# An antibody Fv against a viral tail assembly chaperone

The starting design is an antibody Fv that sits across a mostly helical surface of its target, a viral tail assembly chaperone.

Target sequence: MSNTDSILDTTKKLLGFESDYTAFDLDIITHINTVFSTLQSLGVGPEQGFMITDKESVWDEFTGLDMMNSVKSYMFMRVRLMFDPPTTSFHLESLKKMAEEIEFRLSVQAEEVNNTWLTTMPEISSHIMGSKE

Starting design: VH: QVQLQQSGPGLVKPSGTLSLTCAVSGASISRGHLWSWVRQSPGRGLEWIGGIDSDGSKYYSPSLKSRVTMSVDQPKNQFSLHLTSVTAADTAVYYCARFSYGFDYWGQGTLVTVSS VL: DIQLTQSPSSLSVSVGDRVTITCRASQAIDLSLAWYQQKPGKAPKLLLYAVDFLQSGVPSRFSGSGSGTDFTLTISSLQPEDFATYYCQHFDKYFFFGGGTKVEIK

Backbone model:
């Protein structure tokens, strides 16, 4: 999947919807934006947050970082859990577990990226570094 | 740490019943995951046989469903496989395995030979 | 019913080579795809889950990619301990394994 692809259309495709089937778009956008709020709290993406309103927003607008494949997978799993959860207990538990593991890895990767920026600007990093994990 | 230890006979006569048990340590079989049996024959790849969910639900491969039963012994933290009416085609290495987001823990494997 | 077809069935390579193994699903599947490594006489070992996420303790030279029907496992620089057979696996209600790809010393 390309980082110039639509965030909405990417997520819809993984949920099993074609781009031109729009019956659930508002519900799916709402769930996508919930996940962006969670990503913001993890330090992934823009510090001020990120939201979409339609299919025009693309992944590069969110972040250009190397962790984007993890973001796309995380987005799908969390939206699936909210929108169309599996009906078997082991599948539901598996998606929850995978989402939790990916969430943890994203938080670690985000800390490394933020700390790299801090360490390449030593005066700023010494001032800020005390507030980070 | 989670460990899976298999037991059961390695030789079964044709038309008999293959029976294996998997003892789990380091985790409770009633507290999550799918506790599964997977087999591998010489020259074939891996084949999922079935599993028991932590809620007691049982799922069997459609191709084996008519011959498979599985059970749990919660006090012993063990689960078992029974495959009836076996033939030479059932000769394989049998593994128990835990499924979470993949099969992350496996038993040591048991070669079961179906022979006269 | 979903079939996973791996290619090649075997390959002969040297230490340091870049290795690419493919897994093709008979129909489009979601991101519930895993990769396993198996050495003779041993149970399979989980390498990757959710297409491209490394299991804990797996070296970063292993990577995965793909969507729809086509998925790949890549070893960026083969090490001596990487000679083994590799399997892909998809799940939903049931579990499906590929036929395996044997990676051998040239």
């Amino acid at each position: 999947m390309s980082n110039t692809d639509s965030i909405l259309d990417t997520t819809k495709k993984l949920l099993g919807f074609e781009s031109d089937y729009t019956a659930f778009d508002l519900d799916i956008i709402t769930h996508i934006n919930t996940v962006f709020s969670t990503l913001q709290s993890l330090g992934v993406g823009p510090e001020q947050g990120f939201m979409i309103t339609d299919k025009e927003s693309v992944w590069d607008e969110f972040t250009g970082l190397d962790m984007m494949n993890s973001v796309k997978s995380y987005m799908f799993m969390r939206v699936r859990l909210m929108f169309d959860p599996p009906t078997t207990s082991f599948h539901l538990e598996s998606l929850k577990k995978m989402a939790e593991e990916i969430e943890f890895r994203l938080s670690v990767q985000a800390e490394e990226v933020n700390n790299t920026w801090l360490t390449t600007m030593p005066e700023i990093s010494s001032h800020i570094m005390g507030s980070k994990e | 740490q989670v460990q899976l230890q298999q037991s059961g006979p390695g030789l079964v006569k044709p038309s008999g019943t293959l029976s294996l048990t998997c003892a789990v340590s380091g985790a409770s079989i009633s507290r999550g995951h799918l506790w599964s049996w997977v087999r591998q024959s010489p020259g074939r790849g891996l084949e999922w046989i079935g599993g028991i969910d932590s809620d007691g639900s049982k799922y069997y491969s459609p191709s084996l469903k008519s011959r498979v039963t599985m059970s749990v012994d919660q006090p012993k933290n063990q689960f078992s496989l029974h495959l009836t009416s076996v033939t030479a085609a059932d000769t394989a290495v049998y593994y128990c395995a835990r499924f979470s987001y993949g099969f992350d823990y496996w038993g040591q494997g048991t070669l079961v030979t179906v022979s006269s | 019913d979903i079939q996973l077809t791996q290619s090649p069935s075997s390959l002969s390579v040297s230490v340091g080579d870049r290795v690419t193994i493919t897994c093709r699903a008979s129909q489009a599947i979601d991101l519930s795809l895993a990769w396993y490594q198996q050495k003779p006489g041993k149970a399979p070992k989980l390498l990757l889950y959710a297409v491209d996420f490394l299991q804990s303790g797996v070296p970063s030279r292993f990577s995965g990619s793909g969507s729809g029907t086509d998925f790949t496992l890549t070893i960026s620089s083969l090490q001596p301990e990487d000679f083994a057979t590799y399997y892909c696996q998809h799940f939903d209600k049931y579990f499906f394994f590929g036929g395996g790809t044997k990676v051998e010393i040239k």

Residues marked VH or VL belong to the binder, and unmarked ones to the target. Numbering runs sequentially along each chain and follows no antibody scheme. All structures and binding outcomes here are computed predictions, not measurements.

VH Leu34, VH Asp53, VH Tyr59 and VL Phe95 gather around the target's Phe90. VH Tyr101 lies along Lys97, Met98 and Glu101, while VL Phe91 meets His91, Ser94 and Met98. VL Leu31 rests against Leu14, Ser73 and Phe76, VL Asp30 forms a salt bridge with Arg80, and VL Phe53 reaches Ser70, Ser73 and Ile102. Each variant is built from, and compared with, the best design so far, called the incumbent.

1. VH G102K puts a long, positive side chain in CDR-H3, where the glycine has no steady contact with the target. Would it help or hurt the interaction? It is predicted to help, and this variant becomes the incumbent. The lysine makes no steady contact either, but the pose shifts. VH Ser100 gains a hydrogen bond to Lys97 and VH Tyr101 one to Glu101, while VL Asp30 loses its salt bridge. The benefit is probably indirect, perhaps because replacing a flexible glycine changes how the loop sits.

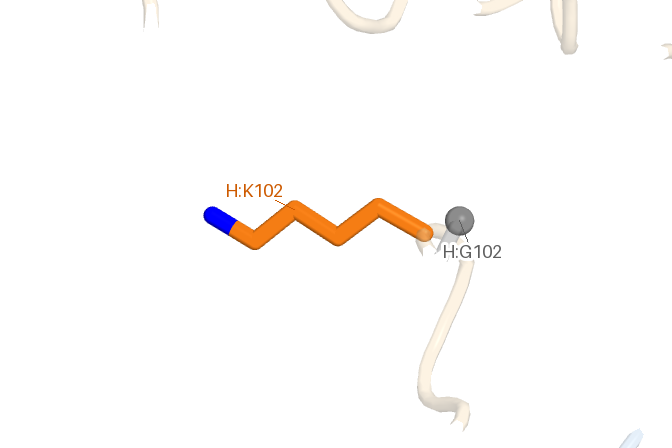
Close-up of VH G102K, with no target residue near enough to draw; close-ups show the old side chain in gray, the new one in orange and target residues in blue. Here and below, any dashes link polar atoms that lie close in one sampled model; the text goes by what most predictions agree on, which may be fewer bonds.

2. VH L34Y + VL L31N + VL S32V changes both CDR1 loops, at residues that touch Phe90, Ser73 and Met98, respectively. How does it alter the way the binder recognises the target? Predicted recognition improves greatly, and all three edits are carried forward. VH Tyr34 stays against Phe90 and VL Val32 against Met98. VL Asn31 hydrogen-bonds to Ser73 and lies against Phe76, and VL Ala28 now reaches Lys13 and Leu14. An amide plausibly suits the serine hydroxyl, and valine the nonpolar methionine, but no edit can be credited alone.

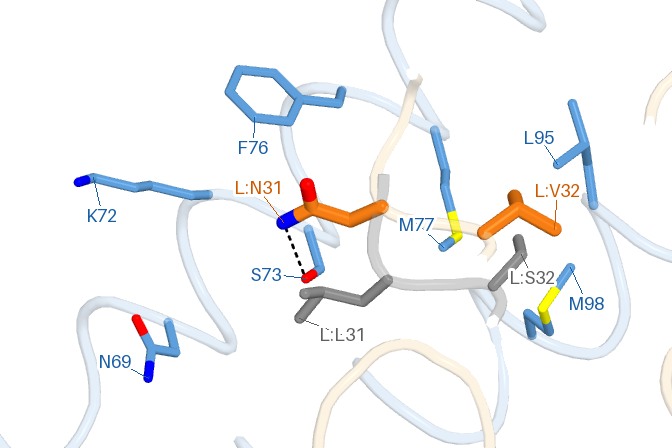
VL L31N + VL S32V, shown with the target's Ser73, Phe76, Leu95 and Met98.

3. VH Y59E + VL K93M replaces a CDR-H2 tyrosine resting on Thr88 and Phe90, and a CDR-L3 lysine that only grazes those residues and His91. Can it be regarded as beneficial for engagement of the target? No, it is predicted to be detrimental, and the incumbent stays. VL Met93 makes a backbone hydrogen bond to His91, but VH Glu59 finds no steady partner, and VH Asp53 loses its hydrogen bond to the Phe90 backbone. Losing an aromatic ring beside Phe90 is a likely cost, though the edits are not separated.

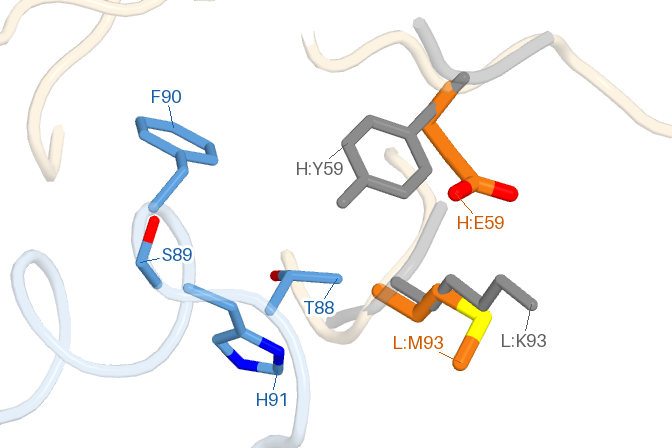
VH Y59E + VL K93M, shown with the target's Thr88, Phe90 and His91.

4. VH F99Y + VL D30R alters two residues with only marginal contacts in the incumbent, the phenylalanine near Phe90 and Ser94, and the aspartate near Leu14, Phe76 and Arg80. What binding outcome is expected? Binding is likely to be severely impaired, and both edits are dropped. The variant yields no reliable pose, so there are no new contacts to interpret. An arginine near Arg80 could bring charge repulsion, and the added hydroxyl might disturb CDR-H3, but both ideas are conjecture.

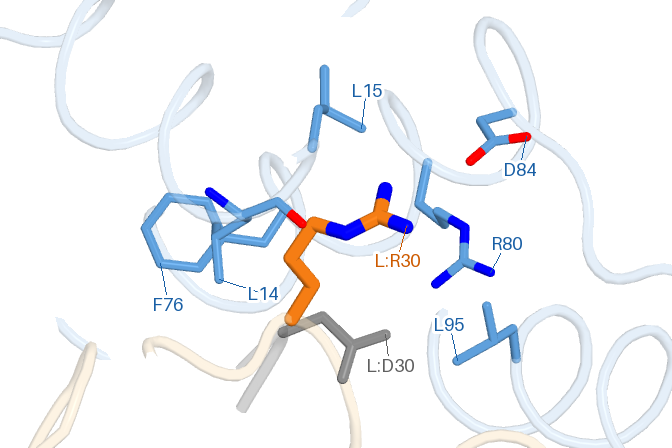
VL D30R, with the variant laid onto the earlier design's pose near the target's Leu14, Phe76, Arg80 and Asp84.

5. VL F91V shrinks a CDR-L3 residue whose ring lies against His91, Ser94 and Met98. Does it make this a better binder? No, the prediction is a worse one, and the phenylalanine stays. Valine touches Phe90 instead, and the hydrogen bonds from VH Asp53 to Phe90 and from VH Ser100 to Lys97 disappear. Valine is also nonpolar, so the missing property is probably the ring's size and reach along this helix.

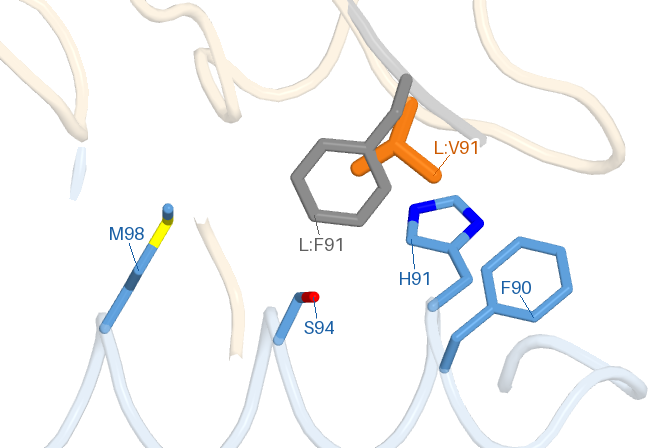
VL F91V, shown with the target's Phe90, His91, Ser94 and Met98.

6. VH Y59T + VH Y101R exchanges two tyrosines. The first touches Thr88 and Phe90, and the second runs from Ser94 to Glu101, hydrogen-bonding at both ends. Would this help or hurt the interaction? It is predicted to hurt, so the incumbent stands. VH Arg101 keeps contact with Lys97 and Met98 and forms a salt bridge with Glu101, but lets go of Ser94. VH Thr59 holds no steady contact. The new charge pair apparently does not make up for the lost aromatic surface, although the cost cannot be divided between the edits.

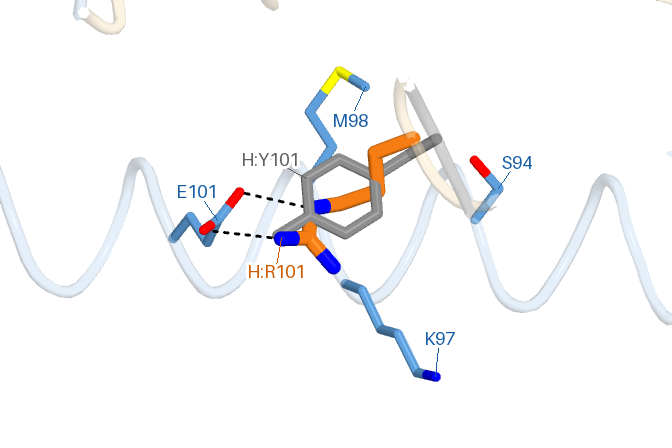
VH Y101R, shown with the target's Ser94, Lys97, Met98 and Glu101.

7. VL D30I + VL N31I + VL F95L introduces three aliphatic side chains. The aspartate is loosely placed near Arg80, the asparagine engages Ser73 and Phe76, and the phenylalanine meets Phe90. How does this alter recognition of the target? Modelled recognition worsens sharply, and none of the edits is kept. VL Leu95 still touches Phe90, but neither isoleucine makes steady contact. Isoleucine cannot supply the side-chain hydrogen bond to Ser73, which may account for part of the decline.

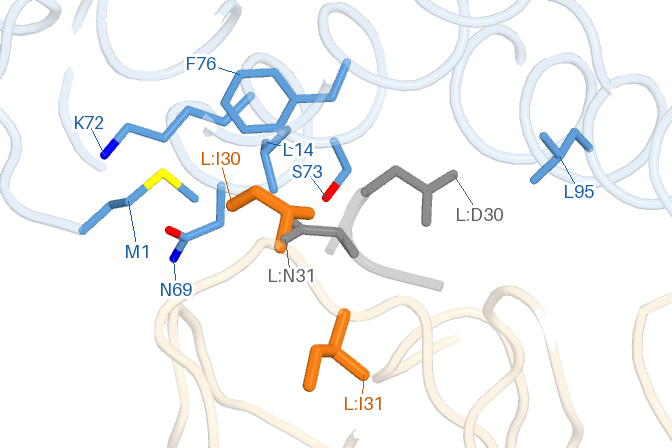
VL D30I + VL N31I, shown with the target's Leu14, Ser73, Phe76 and Leu95.

8. VL D52N + VL F53L edits CDR-L2. The aspartate holds Arg105 through a salt bridge and a backbone hydrogen bond, and the phenylalanine lies against Glu101, Ile102 and Arg105. Can this be regarded as beneficial for engagement? Yes, it is predicted to be beneficial, and the variant becomes the incumbent. VL Asn52 hydrogen-bonds to Ser70, VL Leu53 rests on Arg105, and the backbone of framework residue VL Gly66 gains a hydrogen bond to Asn69. A better fit beside Asn69 and Ser70 may outweigh the lost salt bridge, though the two edits arrive together.

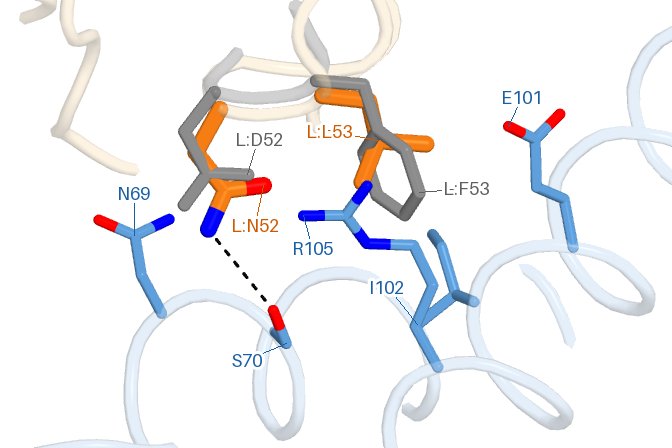
VL D52N + VL F53L, shown with the target's Asn69, Ser70, Glu101, Ile102 and Arg105.

9. VL N52S substitutes a shorter polar side chain for the asparagine bonded to Ser70. What is the expected binding outcome relative to the incumbent? Binding is likely impaired, and the asparagine stays. Serine only brushes Asn69 and Ser70, and a new hydrogen bond from VL Tyr49 to Arg105 does not compensate. Polarity alone seems insufficient here, since the side chain must also reach its partner.

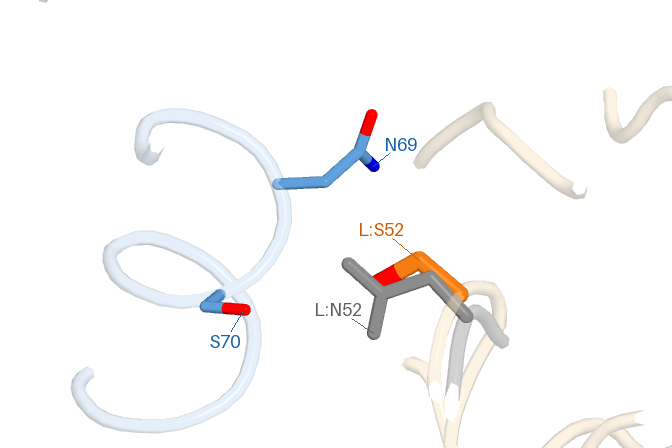
VL N52S, shown with the target's Asn69 and Ser70.

10. VH Y34M swaps a CDR-H1 ring that touches Phe90 for a flexible, nonpolar chain. Does it make this a better binder? No, predicted binding is about the same, and the incumbent keeps its tyrosine. Methionine meets Phe90 too. This position seems to need nonpolar contact more than an aromatic ring or a hydroxyl.

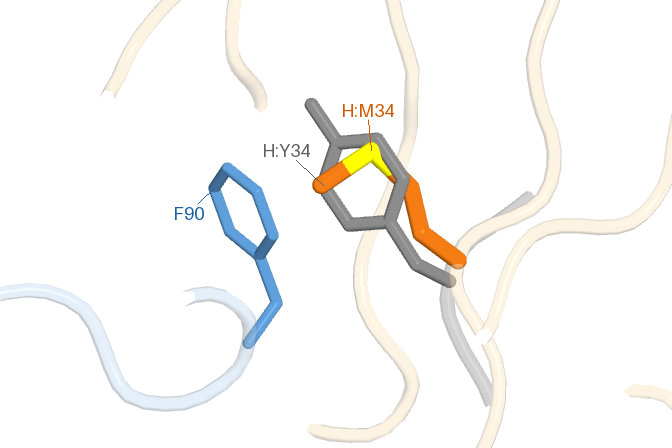
VH Y34M, shown with the target's Phe90.

11. VH D53L + VH Y59Q changes two CDR-H2 residues that touch Phe90. The aspartate also hydrogen-bonds to its backbone, and the tyrosine also meets Thr88. Would this help or hurt the interaction? It is predicted to hurt badly, and the variant is set aside. VH Leu53 hardly reaches Phe90, and VH Gln59 has no steady contact. Farther away, the hydrogen bonds from VL Asn52 to Ser70 and from VL Gly66 to Asn69 vanish. Loosening the hold on Phe90 may unsettle the whole Fv.

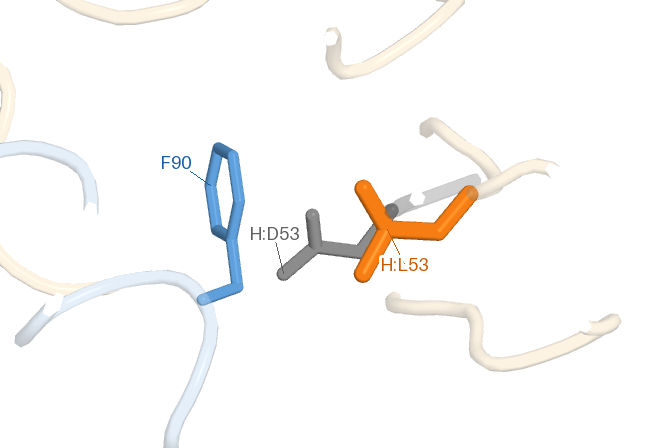
VH D53L beside the target's Phe90, with the old binder laid onto the new pose.

12. VL N31F places a ring where the asparagine hydrogen-bonds to Ser73 and touches Phe76. How does it alter recognition of the target? Predicted recognition worsens, so the incumbent remains. Phenylalanine spreads across Met1, Leu14, Lys72, Ser73 and Phe76, but the hydrogen bond is gone. So are the VL Gly66 bond to Asn69 and the VL Asp30 salt bridge with Arg80, which the incumbent had regained. Broader contact apparently does not repay the loss of these polar links.

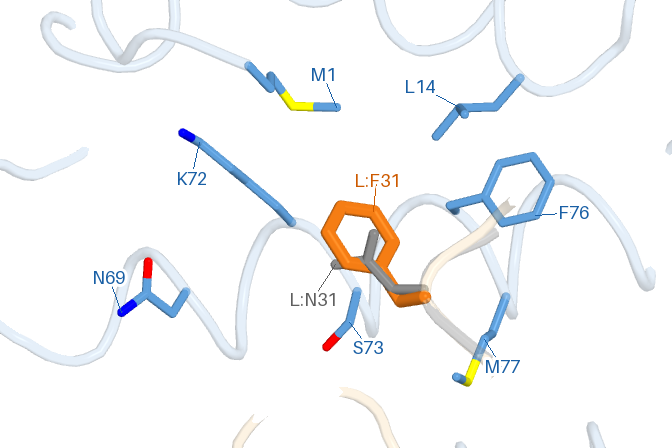
VL N31F, shown with the target's Met1, Leu14, Lys72, Ser73 and Phe76.

13. VH Y59S + VL D92L replaces the tyrosine on Thr88 and Phe90, along with a CDR-L3 aspartate at the fringe of Phe90 and His91. Can it be regarded as beneficial for engagement? No, it is computed to be detrimental, and neither edit is kept. VL Leu92 makes a backbone hydrogen bond to His91, but VH Ser59 has no steady contact and VH Asp53 loses its bond to Phe90. Glutamate, threonine, glutamine and serine have all failed to hold the contacts of VH Tyr59. That suggests the ring matters, although each came with another edit.

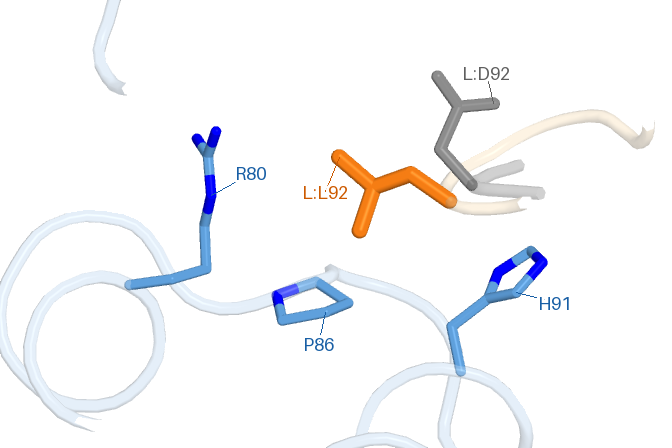
VL D92L, shown with the target's Arg80, Pro86 and His91.

14. VL V32I + VL N52F enlarges both the valine against Met98 and the asparagine bonded to Ser70. What binding outcome is expected? Binding is likely much impaired, and the incumbent stands. VL Ile32 adds contact with Leu95, and VL Phe52 covers Asn69, Ser70 and Ser73. However, the Ser70 hydrogen bond is lost, as is that from VL Gly66 to Asn69. A nonpolar ring probably suits this polar patch poorly, while the isoleucine's share is unknown.

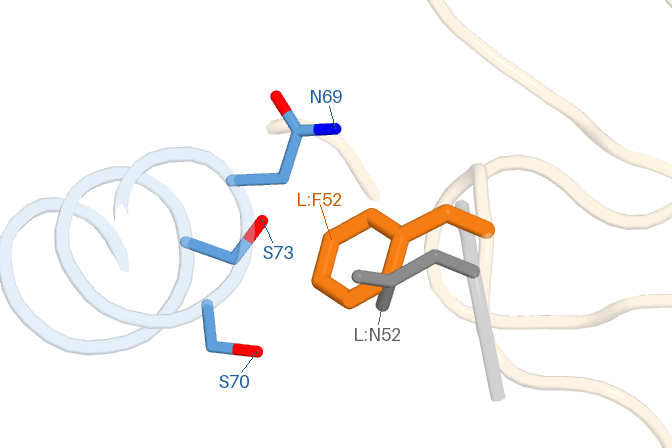
VL N52F, shown with the target's Asn69, Ser70 and Ser73.

15. VL N31Y + VL F95N adds a ring at the residue engaging Ser73 and Phe76, and removes one that touches Phe90. Does it make this a better binder? No, the prediction is a far worse one, and both edits are discarded. VL Tyr31 meets Leu14, Ser73 and Phe76 without the hydrogen bond, and VL Asn95 makes no steady contact. A new salt bridge from VH Lys102 to Glu101 does not rescue the variant. Weakening two separate parts of the interface may explain the size of the drop.

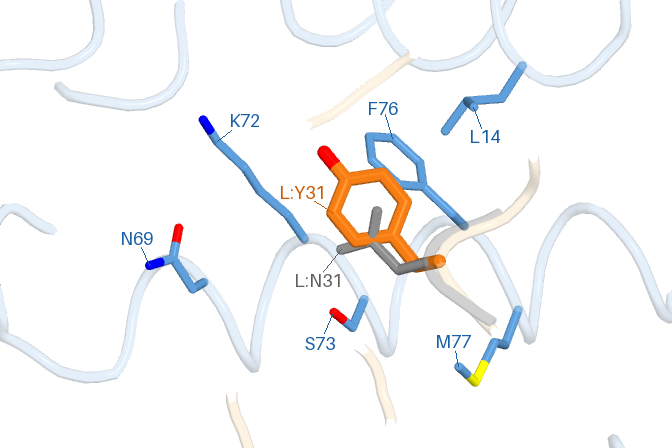
VL N31Y, shown with the target's Leu14, Ser73 and Phe76.

16. VL N52G removes the side chain that hydrogen-bonds to Ser70. Would it help or hurt the interaction? It is predicted to hurt, and the incumbent is unchanged. Glycine makes no steady contact, and the VL Gly66 bond to Asn69 is also lost. Together with the serine and phenylalanine variants, this suggests that asparagine has both the length and the bonding groups to suit Ser70.

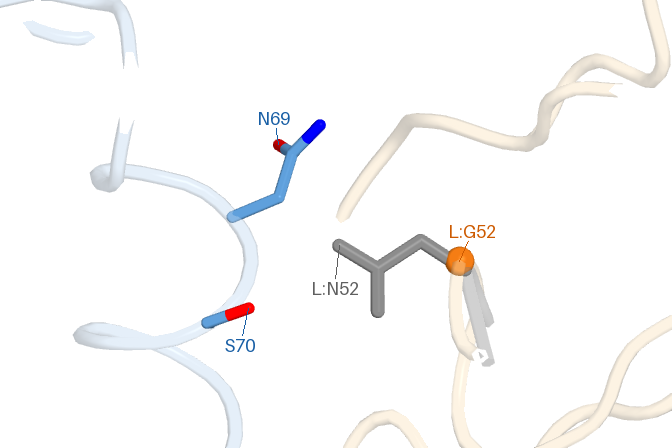
VL N52G, shown with the target's Asn69 and Ser70.

17. VH G32S + VL D30F + VL Y49D changes a glycine skimming Lys97, the aspartate paired with Arg80, and a framework tyrosine that touches and hydrogen-bonds to Glu101. How does it alter recognition of the target? Predicted recognition worsens greatly, and the edits are dropped. VH Ser32 has no steady contact. VL Phe30 lies against Leu14, Leu15, Phe76 and Arg80 but cannot form the salt bridge, and VL Asp49 puts a negative charge close to Glu101. Both the lost pairing and the repulsion could contribute.

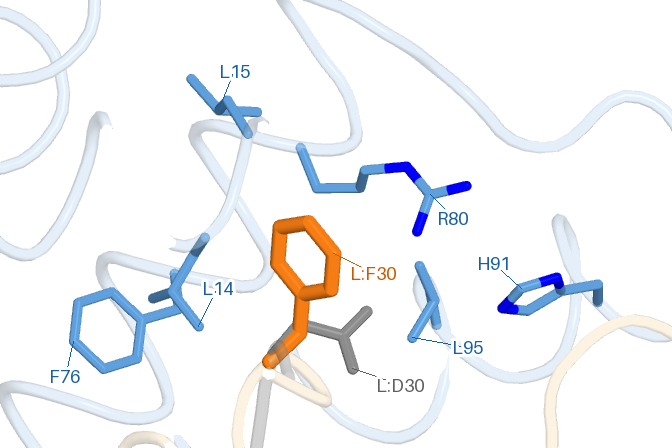
VL D30F, shown with the target's Leu14, Leu15, Phe76 and Arg80.

The best design overall is variant 8, which carries VH L34Y + VH G102K + VL L31N + VL S32V + VL D52N + VL F53L. It is predicted to bind far better than the starting design, and its interface is modelled with confidence.

Final design: VH: QVQLQQSGPGLVKPSGTLSLTCAVSGASISRGHYWSWVRQSPGRGLEWIGGIDSDGSKYYSPSLKSRVTMSVDQPKNQFSLHLTSVTAADTAVYYCARFSYKFDYWGQGTLVTVSS VL: DIQLTQSPSSLSVSVGDRVTITCRASQAIDNVLAWYQQKPGKAPKLLLYAVNLLQSGVPSRFSGSGSGTDFTLTISSLQPEDFATYYCQHFDKYFFFGGGTKVEIK

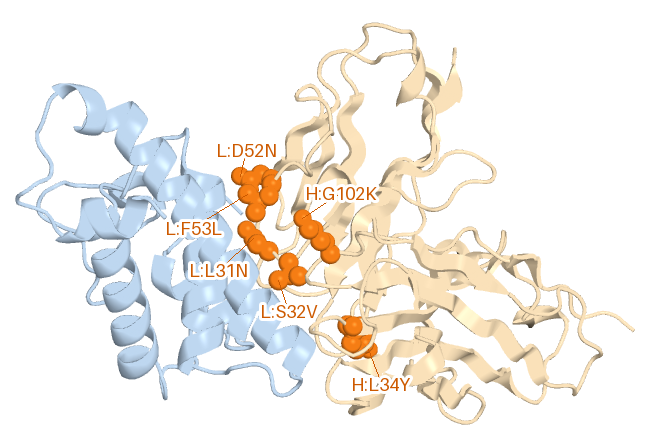
The whole final complex, with the target in pale blue, the binder in pale orange and side chains that differ from the start as orange spheres.

The predictions favor a binder that surrounds Phe90 and follows its helix toward Glu101. The clearest need there is for a large side chain at VL Phe91, against His91, Ser94 and Met98. Combined edits also support keeping the rings of VH Tyr59, VH Tyr101 and VL Phe95, and the hydrogen bond from VH Asp53 to the Phe90 backbone. VH position 34 accepts tyrosine or methionine. The best design also has compact VL Val32 against Met98, and VH Lys102, which seems to act indirectly.

On the helix bearing Ser70 and Ser73, the predictions favor modestly sized amides, with VL Asn52 and VL Asn31 each bonding to a serine. Less directly, they favor acidic VL Asp30 near Arg80 and neutral VL Tyr49 beside Glu101. They argue against bulky rings in place of either asparagine, shorter side chains at VL position 52, stripping rings from around Phe90 without a nonpolar substitute, and, tentatively, like charges facing Arg80 or Glu101.